# Supplementary Note: Substitutions in a Nanobody Against a LysR Family Transcriptional Regulator

## Sequences and binding site

The target was a LysR family transcriptional regulator from Bacteroidota, possibly a single domain of it: MFDFRLKVFDTVAKRLNFTKAANELNITQPAVTKHIKEIELNFNIKLFERNGTKIKLTKAGEILLKYTEEILVMSQMC

The starting binder was a nanobody (VHH) of 113 residues: QVQLQESGGGLVQAGGSLRLSCAASGNTDDIDTMGWYRQAPGKEREFVAAIFYDGSANYADSVKGRFTISRDNAKNTVYLQMNSLKPEDTAVYYCASDYDDYWGQGTQVTVSS

Modelled complex:
């Protein structure tokens, strides 16, 4: 079962911009933020960290992205 | 295609206050984060403050407790309230966003002792 929150995370991780991810997914930026926070709460992790005016993945975020990409590839093969 | 316009700089005595503004125009739809950097003569540009997509802010250690960043999303404008200014705060202050490596012209802040 494909979880839309993983697609949201994948999009934010690739754009490193919550607003741009929201526009690509045709949802609101607060909805993107909510989905990310739900993942973070469920696993008690932080997925993004801040560097000046930019964001980047945490180590936990890098790990989750790797698994997320594998899940997305598997769903396309099916 | 994003334009950043700083204002509010000037000359002030130590202990004084200034409020900087930065208005963004053009293709602002994808701006998540706005903030400030500064560069003193002969030094590298340094981070000062940023306000992020969720409204939270980060500050450089050298300005914490003295500077406050805020944003008016309806106007695509960010503000930097600078209190208890020190001569060490003398620099050109640049507005920045997360979108690209855009900088305004900068606004000079000079703090005299």
């Amino acid at each position: 079962m494909f979880d839309f929150r993983l697609k949201v995370f994948d999009t934010v991780a690739k754009r490193l911009n919550f607003t741009k991810a929201a526009n690509e997914l045709n949802i609101t930026q607060p909805a993107v933020t909510k989905h990310i926070k739900e993942i973070e709460l469920n696993f008690n992790i932080k997925l993004f960290e801040r560097n000046g005016t930019k964001i980047k993945l945490t180590k936990a975020g890098e790990i989750l992205l790797k698994y997320t990409e594998e899940i997305l590839v598997m769903s396309q093969m099916c | 295609q994003v334009q950043l316009q700083e204002s509010g700089g000037g000359l002030v005595q130590a202990g004084g206050s200034l409020r900087l503004s930065c208005a963004a125009s053009g293709n602002t739809d994808d701006i998540d984060t706005m903030g400030w950097y500064r560069q003193a003569p002969g030094k590298e540009r340094e981070f000062v403050a940023a306000i992020f997509y969720d409204g939270s802010a980060n500050y450089a250690d050298s300005v914490k407790g003295r500077f406050t960043i805020s944003r008016d999303n309806a106007k695509n404008t960010v503000y930097l309230q600078m209190n208890s200014l020190k001569p060490e705060d003398t620099a050109v202050y640049y507005c920045a966003s997360d979108y690209d490596d855009y900088w305004g012209q900068g606004t000079q802040v000079t703090v005299s002792s």

Both chains are numbered sequentially from their first residue. LysR-type regulators are bacterial transcription factors that bind DNA through a winged helix-turn-helix domain. The structures and binding changes reported here are what a computational model predicts; none was observed by experiment.

The site combined helical residues (F18, T19, K20, N23, Q29), strand residues (R50, N51, K54, I55) and loop residues (L16, N17, G52, T53). Three of them, K20, R50 and K54, are basic. In the starting model, binder CDR1 lay over the N17–N23 stretch: D30 bonded to N17 through its backbone, contacted K20 and hydrogen-bonded to N23, while the D32 side chain hydrogen-bonded to T19 and to the backbone of F18 and T19. CDR2 faced R50, with a salt bridge from D54, a hydrogen bond from S56 and contact from F52, which also touched I55. Y53 of CDR2 lay against F18 and Q29. In CDR3, D98 hydrogen-bonded to N17. Framework residues Y37 and F47 met T53 and G52.

The reference was at first this starting design. Each variant below was built on the reference of the moment, and replaced it only if predicted to bind better.

## D30→E with F52→H

This variant changed one residue in CDR1 and one in CDR2. With D30→E and F52→H in place, the binder was predicted to underperform the reference, which stayed unchanged. D30 had engaged N17, K20 and N23, and F52 had rested on R50 and I55. The model did not settle on a reliable placement for the variant, so no replacement contacts can be described. One possible reason is size: glutamate is longer than aspartate, and histidine is smaller than phenylalanine.

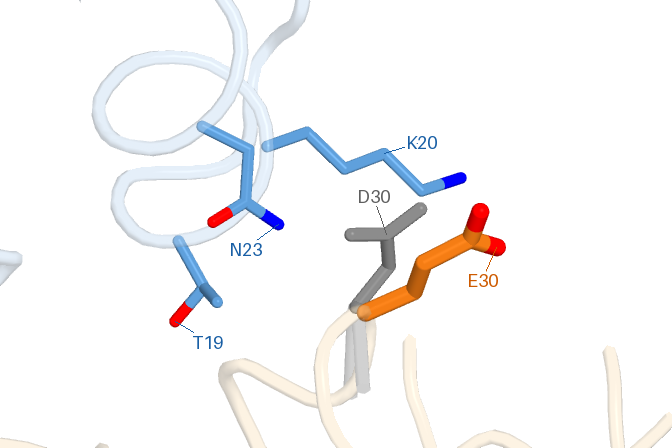
Close-up of D30→E near target residues T19, K20 and N23, with the old side chain gray, the new one orange and the target blue. Dashes in these pictures mark polar contacts in a single prediction; the text counts only contacts that most of the models share.

## F52→L with Y53→F

Both substitutions fell in CDR2. F52→L with Y53→F: a much worse binder, according to the prediction, and the reference was kept. F52 had covered R50 and I55, while its neighbor Y53 had covered F18 and Q29. No dependable pose emerged for the variant. Leucine lacks the flat aromatic ring of phenylalanine, which may have weakened the contact with R50, but the effect of Y53→F cannot be separated from it.

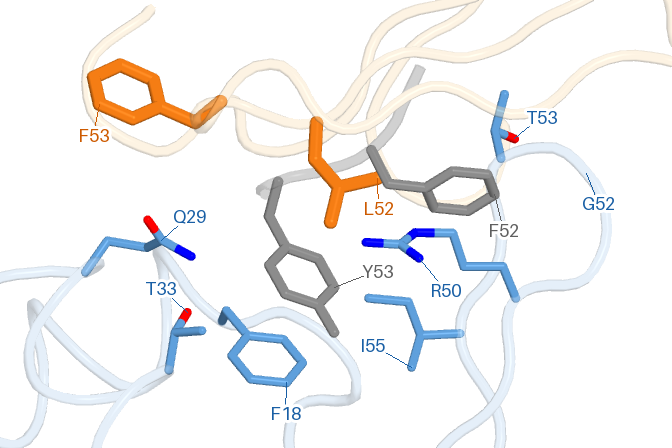
Close-up of F52→L and Y53→F near target residues F18, Q29, R50, G52 and I55.

## D32→E with D54→R

Here an acidic residue in CDR1 was lengthened and one in CDR2 was exchanged for a basic one. The D32→E, D54→R variant was predicted to show far weaker binding than the reference, so neither substitution was retained. D32 had hydrogen-bonded to T19 and to the backbone of F18 and T19, and D54 had formed a salt bridge with R50. The variant's own contacts could not be modelled with confidence. Arginine at position 54 would place positive charge near the target's R50, a likely source of repulsion.

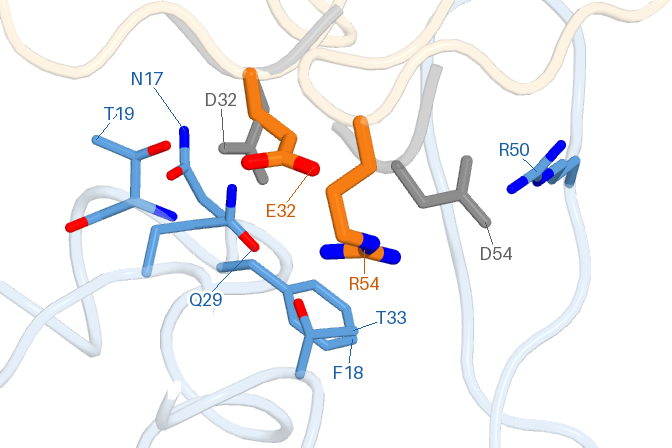
Close-up of D32→E and D54→R, laid onto the earlier design's pose, near target residues N17, F18, T19 and R50.

## D30→F with Y53→M

This variant placed a large aromatic residue in CDR1 and a flexible, nonpolar one in CDR2. Its affinity for the target was estimated to be far lower than that of the reference, which again stood. D30 had contacted K20 and hydrogen-bonded to N23; Y53 had touched F18 and Q29. The model gave no trustworthy arrangement for either new side chain. Phenylalanine cannot supply the negative charge that aspartate offered beside K20, which may have contributed.

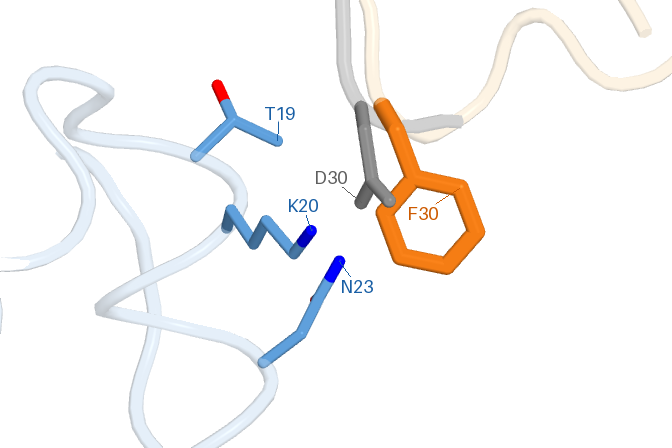
Close-up of D30→F, laid onto the earlier design's pose, near target residues T19, K20 and N23.

## S97→T with Y99→T

Both substitutions lay in CDR3. With S97→T and Y99→T in place, the binder was predicted to outperform the reference, and both were carried forward. S97 had made only marginal contact with T53, and Y99 had no steady partner. In the variant, T97 formed a backbone hydrogen bond to T53, and T99 came just within reach of N17. Elsewhere in CDR3, the unchanged D101 gained a salt bridge with K54. The smaller threonine at position 99 may have let the loop settle closer to the target, though the two substitutions were not tested apart.

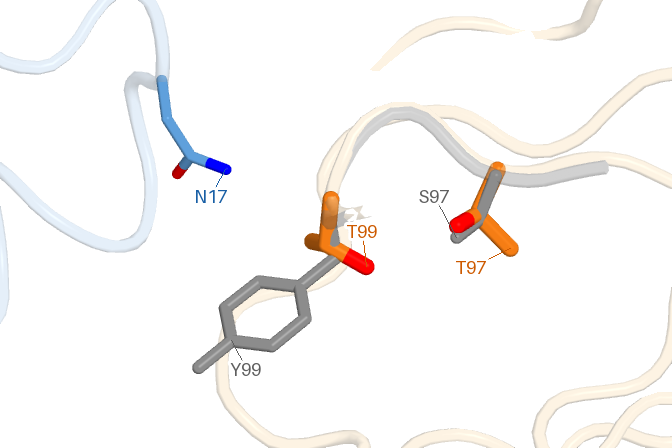
Close-up of Y99→T and S97→T near target residue N17.

## Y53→F with D98→L

This variant removed a hydroxyl group in CDR2 and an acidic side chain in CDR3. Y53→F with D98→L: a much worse binder, as modelled, and the reference did not change. In that reference, Y53 touched F18 and formed a backbone hydrogen bond to Q29, while D98 hydrogen-bonded to N17. The variant's pose was too uncertain to read. Leucine cannot form the side-chain hydrogen bond that D98 made to N17, a plausible part of the loss.

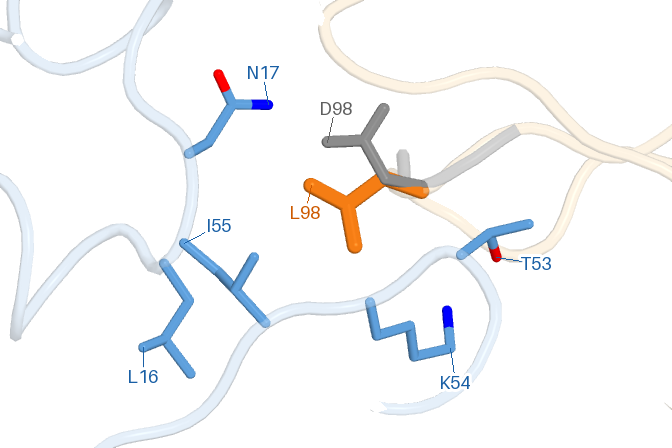
Close-up of D98→L near target residues L16, N17, T53, K54 and I55.

## T33→I with Y53→L

One CDR1 residue and one CDR2 residue were changed to aliphatic ones. The T33→I, Y53→L variant was predicted to show stronger binding than the reference, and both substitutions were carried forward. T33 had contacted T53 alone; I33 reached both T53 and K54. Y53 had touched F18 and bonded to Q29 through its backbone, whereas L53 contacted only Q29. D98 gained a backbone hydrogen bond to K54, but D32 no longer lay against N17 and T19, though it kept its hydrogen bonds, and D54 lost its salt bridge with R50. The larger, greasier isoleucine may have compensated by covering more of the target, although the pair was tested only together.

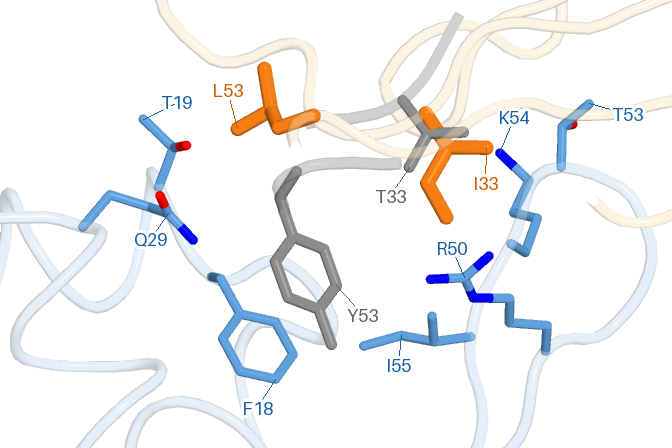
Close-up of Y53→L and T33→I near target residues F18, Q29, R50, T53 and K54.

## N58→L with D98→G

This variant changed the far end of CDR2 and shortened a CDR3 side chain to nothing. Its affinity for the target was estimated to be far lower than that of the reference, so the reference was kept. N58 had only grazed R50. D98 had been busier, hydrogen-bonding to N17, bonding to K54 through its backbone and lying against K54. No firm pose was available for the variant. Glycine has no side chain with which to replace the hydrogen bond to N17, and that may account for some of the drop.

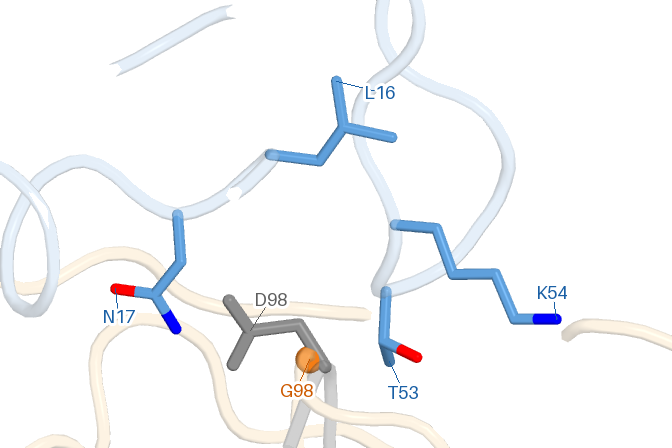
Close-up of D98→G near target residues L16, N17, T53 and K54.

## A57→Y with D98→Q

A bulky aromatic entered CDR2, and the acid at position 98 became its longer, neutral relative. With A57→Y and D98→Q in place, the binder was predicted to fall far short of the reference, which remained in use. A57 had made only slight contact with R50, while D98 had engaged N17 and K54. Where the new side chains went could not be established. Glutamine is polar but uncharged, so the loss of negative charge near K54 is one possible cause; crowding by Y57 is not excluded.

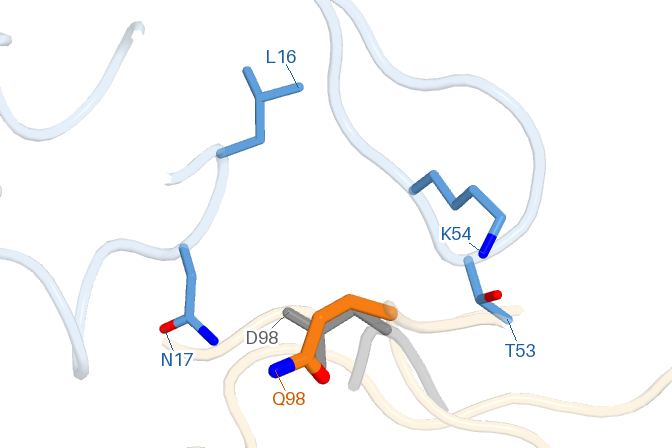
Close-up of D98→Q near target residues L16, N17, T53 and K54.

## D30→W with D32→I

Both substitutions replaced CDR1 aspartates with nonpolar residues. D30→W with D32→I: a much worse binder in the model's estimate, and neither was adopted. D30 had contacted K20 and hydrogen-bonded to N23, and D32 had hydrogen-bonded to T19 and to the backbone of F18 and T19. The variant yielded no reliable pose. Neither tryptophan nor isoleucine can restore the lost negative charge, which offers a simple explanation.

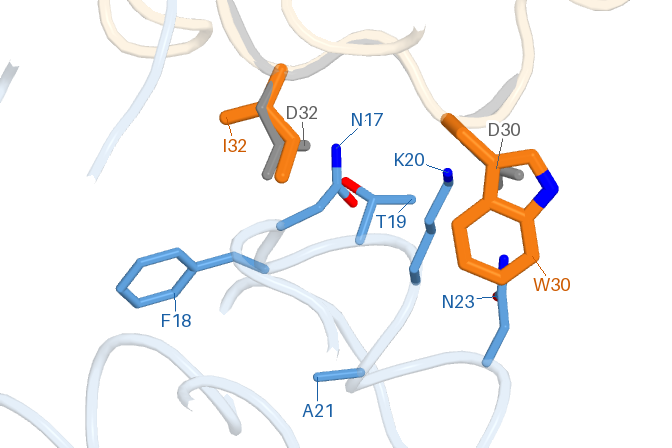
Close-up of D30→W and D32→I, laid onto the earlier design's pose, near target residues N17, F18, T19, K20 and N23.

## N58→E with T99→N

This variant put an acid in CDR2 and an amide in CDR3. The N58→E, T99→N variant was expected to show far weaker binding than the reference, which was left as it was. Some contacts nevertheless grew: E58 lay against R50, which N58 had only brushed, and N99 hydrogen-bonded to N17, where T99 had made slight contact with N17 and K20. D30 gained contact with T19 but lost its hydrogen bond to N23. These modest exchanges do not explain so large a predicted drop.

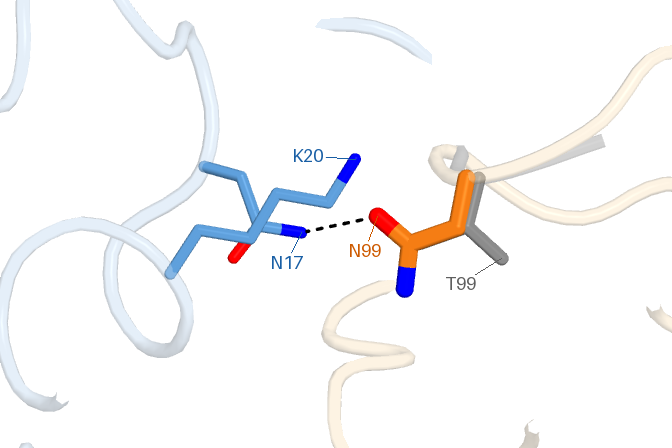
Close-up of T99→N near target residues N17 and K20.

## D30→Q with D32→K

The same two CDR1 aspartates were changed, this time to a neutral polar residue and a basic one. The variant's affinity for the target was estimated to be far lower than that of the reference, and the aspartates were retained. They had supplied the contacts with K20 and N23 and the hydrogen bonds to F18 and T19. The model reached no confident view of how the variant would sit. Removing two negative charges and adding a positive one near K20 probably made the electrostatics less favorable.

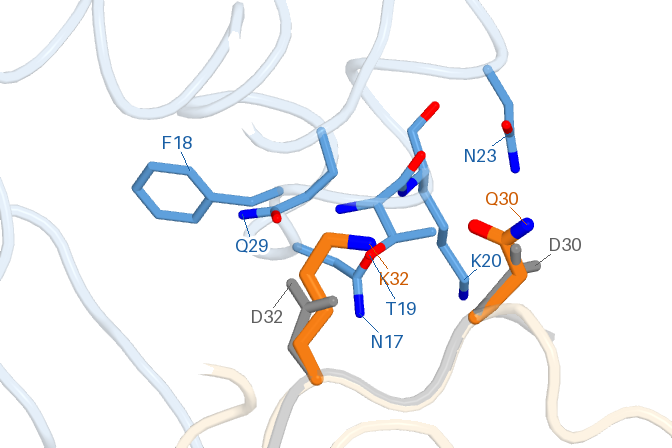
Close-up of D30→Q and D32→K, laid onto the earlier design's pose, near target residues N17, F18, T19, K20 and N23.

## D30→E with D98→L

This variant lengthened the acid at position 30 and removed the one at position 98. With D30→E and D98→L in place, the binder was predicted to fall well below the reference, which was unchanged. D30 had engaged N17, K20 and N23; D98 had engaged N17 and K54. Again, the new contacts could not be resolved. L98 would lack the hydrogen bond to N17, a likely contributor, while the share due to D30→E remains unknown.

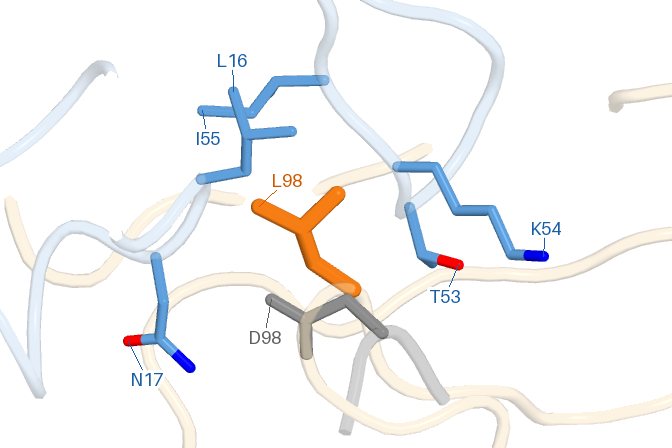
Close-up of D98→L near target residues L16, N17, T53, K54 and I55.

## F52→Y with N58→D

Both substitutions were in CDR2, one adding a hydroxyl group and the other a negative charge. F52→Y with N58→D: a better binder, by prediction, and both were carried forward. F52 had touched F18 and R50; Y52 kept R50 and added a side-chain hydrogen bond to the backbone of G52. N58 had barely met R50, whereas D58 formed a salt bridge with it. D54 regained its own salt bridge with R50, and D32 its contact with N17. Added negative charge around R50 probably helped, though the contribution of each substitution was not isolated.

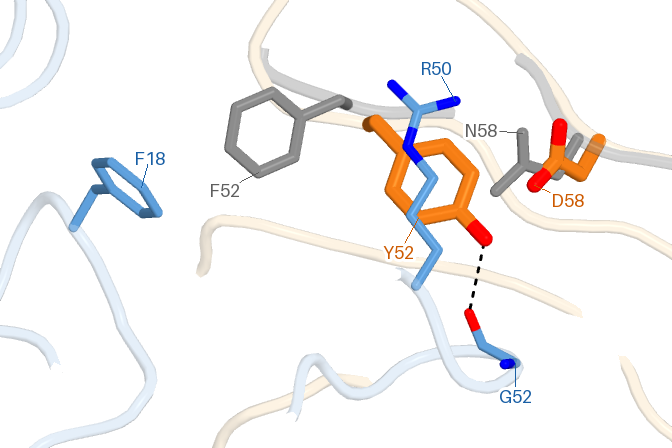
Close-up of F52→Y and N58→D near target residues F18, R50 and G52.

## L53→Y with D98→T

This variant returned position 53 to its original tyrosine and replaced the CDR3 acid with a small polar residue. The L53→Y, D98→T variant was predicted to show far weaker binding than the reference, so L53 and D98 were both kept. Y53 touched F18 as well as Q29, and D32 gained contacts with F18 and T19. In CDR3, however, T98 made only faint contacts in place of the bonds to N17 and K54, and the D101 salt bridge with K54 disappeared. The loss of negative charge at position 98 may have outweighed the gains.

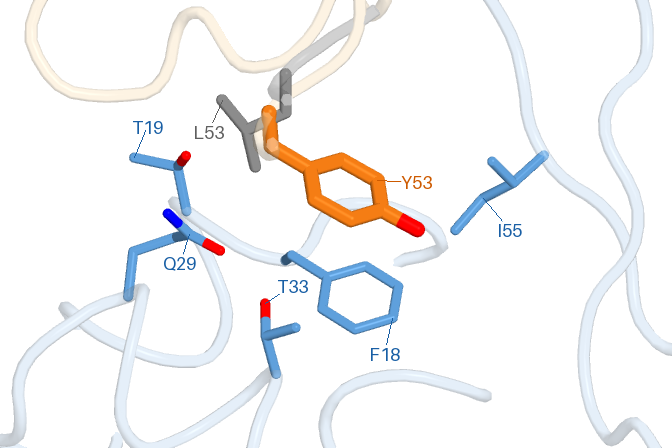
Close-up of L53→Y near target residues F18, T19, Q29 and I55.

## D29→G with D30→N

Two neighboring CDR1 acids were replaced by uncharged residues. The variant's affinity for the target was estimated to be far lower than that of the reference, and neither substitution was kept. The contacts changed little: G29 touched T19 as lightly as D29 had, and N30 preserved the backbone bond to N17 and the contact with K20 while adding a hydrogen bond to N23. D32 lost its contact with N17. The contacts alone do not account for the size of the drop; the loss of two negative charges near K20 may be part of it.

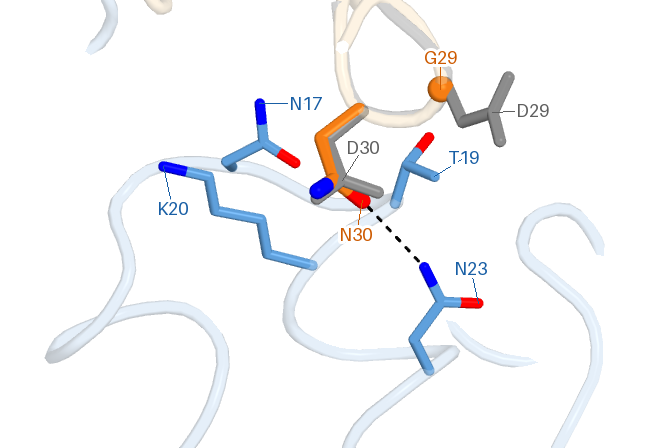
Close-up of D30→N and D29→G near target residues N17, T19, K20 and N23.

## Final design

The last reference combined T33→I, F52→Y, Y53→L, N58→D, S97→T and Y99→T, and was predicted to bind far better than the starting design: QVQLQESGGGLVQAGGSLRLSCAASGNTDDIDIMGWYRQAPGKEREFVAAIYLDGSADYADSVKGRFTISRDNAKNTVYLQMNSLKPEDTAVYYCATDTDDYWGQGTQVTVSS

Its modelled interface was confident. D54 and D58 both formed salt bridges with R50, and D101 formed one with K54. D32 held the backbone of F18 and T19, I33 covered T53 and K54, and Y52 hydrogen-bonded to the backbone of G52.

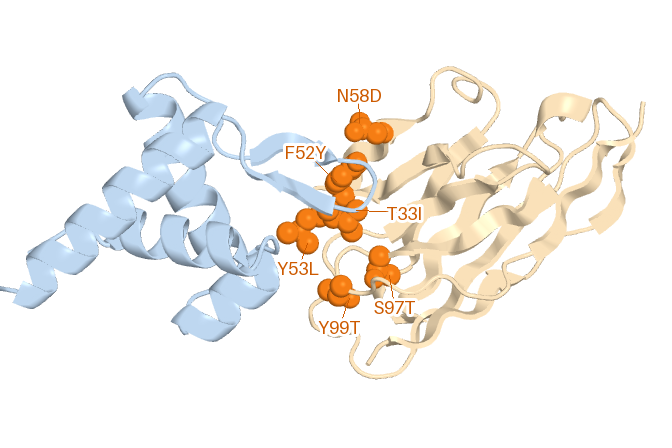
The whole final complex, with the target pale blue, the binder pale orange and the side chains that differ from the start shown as orange spheres.

## What this target wants from a binder

The predictions favor acidic side chains facing the basic residues K20, R50 and K54. In CDR1, aspartate was preferred at positions 30 and 32. Longer, neutral and, at position 32, basic replacements all accompanied losses, and even D30→N, which kept its contacts, did so. Every one of these was tested alongside another change, so the cost of each remains uncertain.

In CDR3, aspartate at position 98 had the most consistent support: leucine, glycine, glutamine and threonine all appeared in variants predicted to be much worse, with several different partners. D101 was never varied, but its salt bridge with K54 suggests keeping it. Threonine at positions 97 and 99 came with a predicted gain.

In CDR2, the predictions favor a large aromatic residue at position 52, with tyrosine in the best design and leucine and histidine in variants that ranked lower. At position 58, aspartate bridged R50, whereas the longer glutamate only lay against it and leucine offered no charge. Aspartate at position 54 also suits R50, and a basic residue there is best avoided. Position 53 is less settled: leucine arrived with a gain shared with I33, and the return to tyrosine was confounded by the loss of D98. Isoleucine at position 33 is a reasonable choice over T53 and K54.

More contacts did not guarantee a better prediction, so contact gains should be weighed together with charge and side-chain size.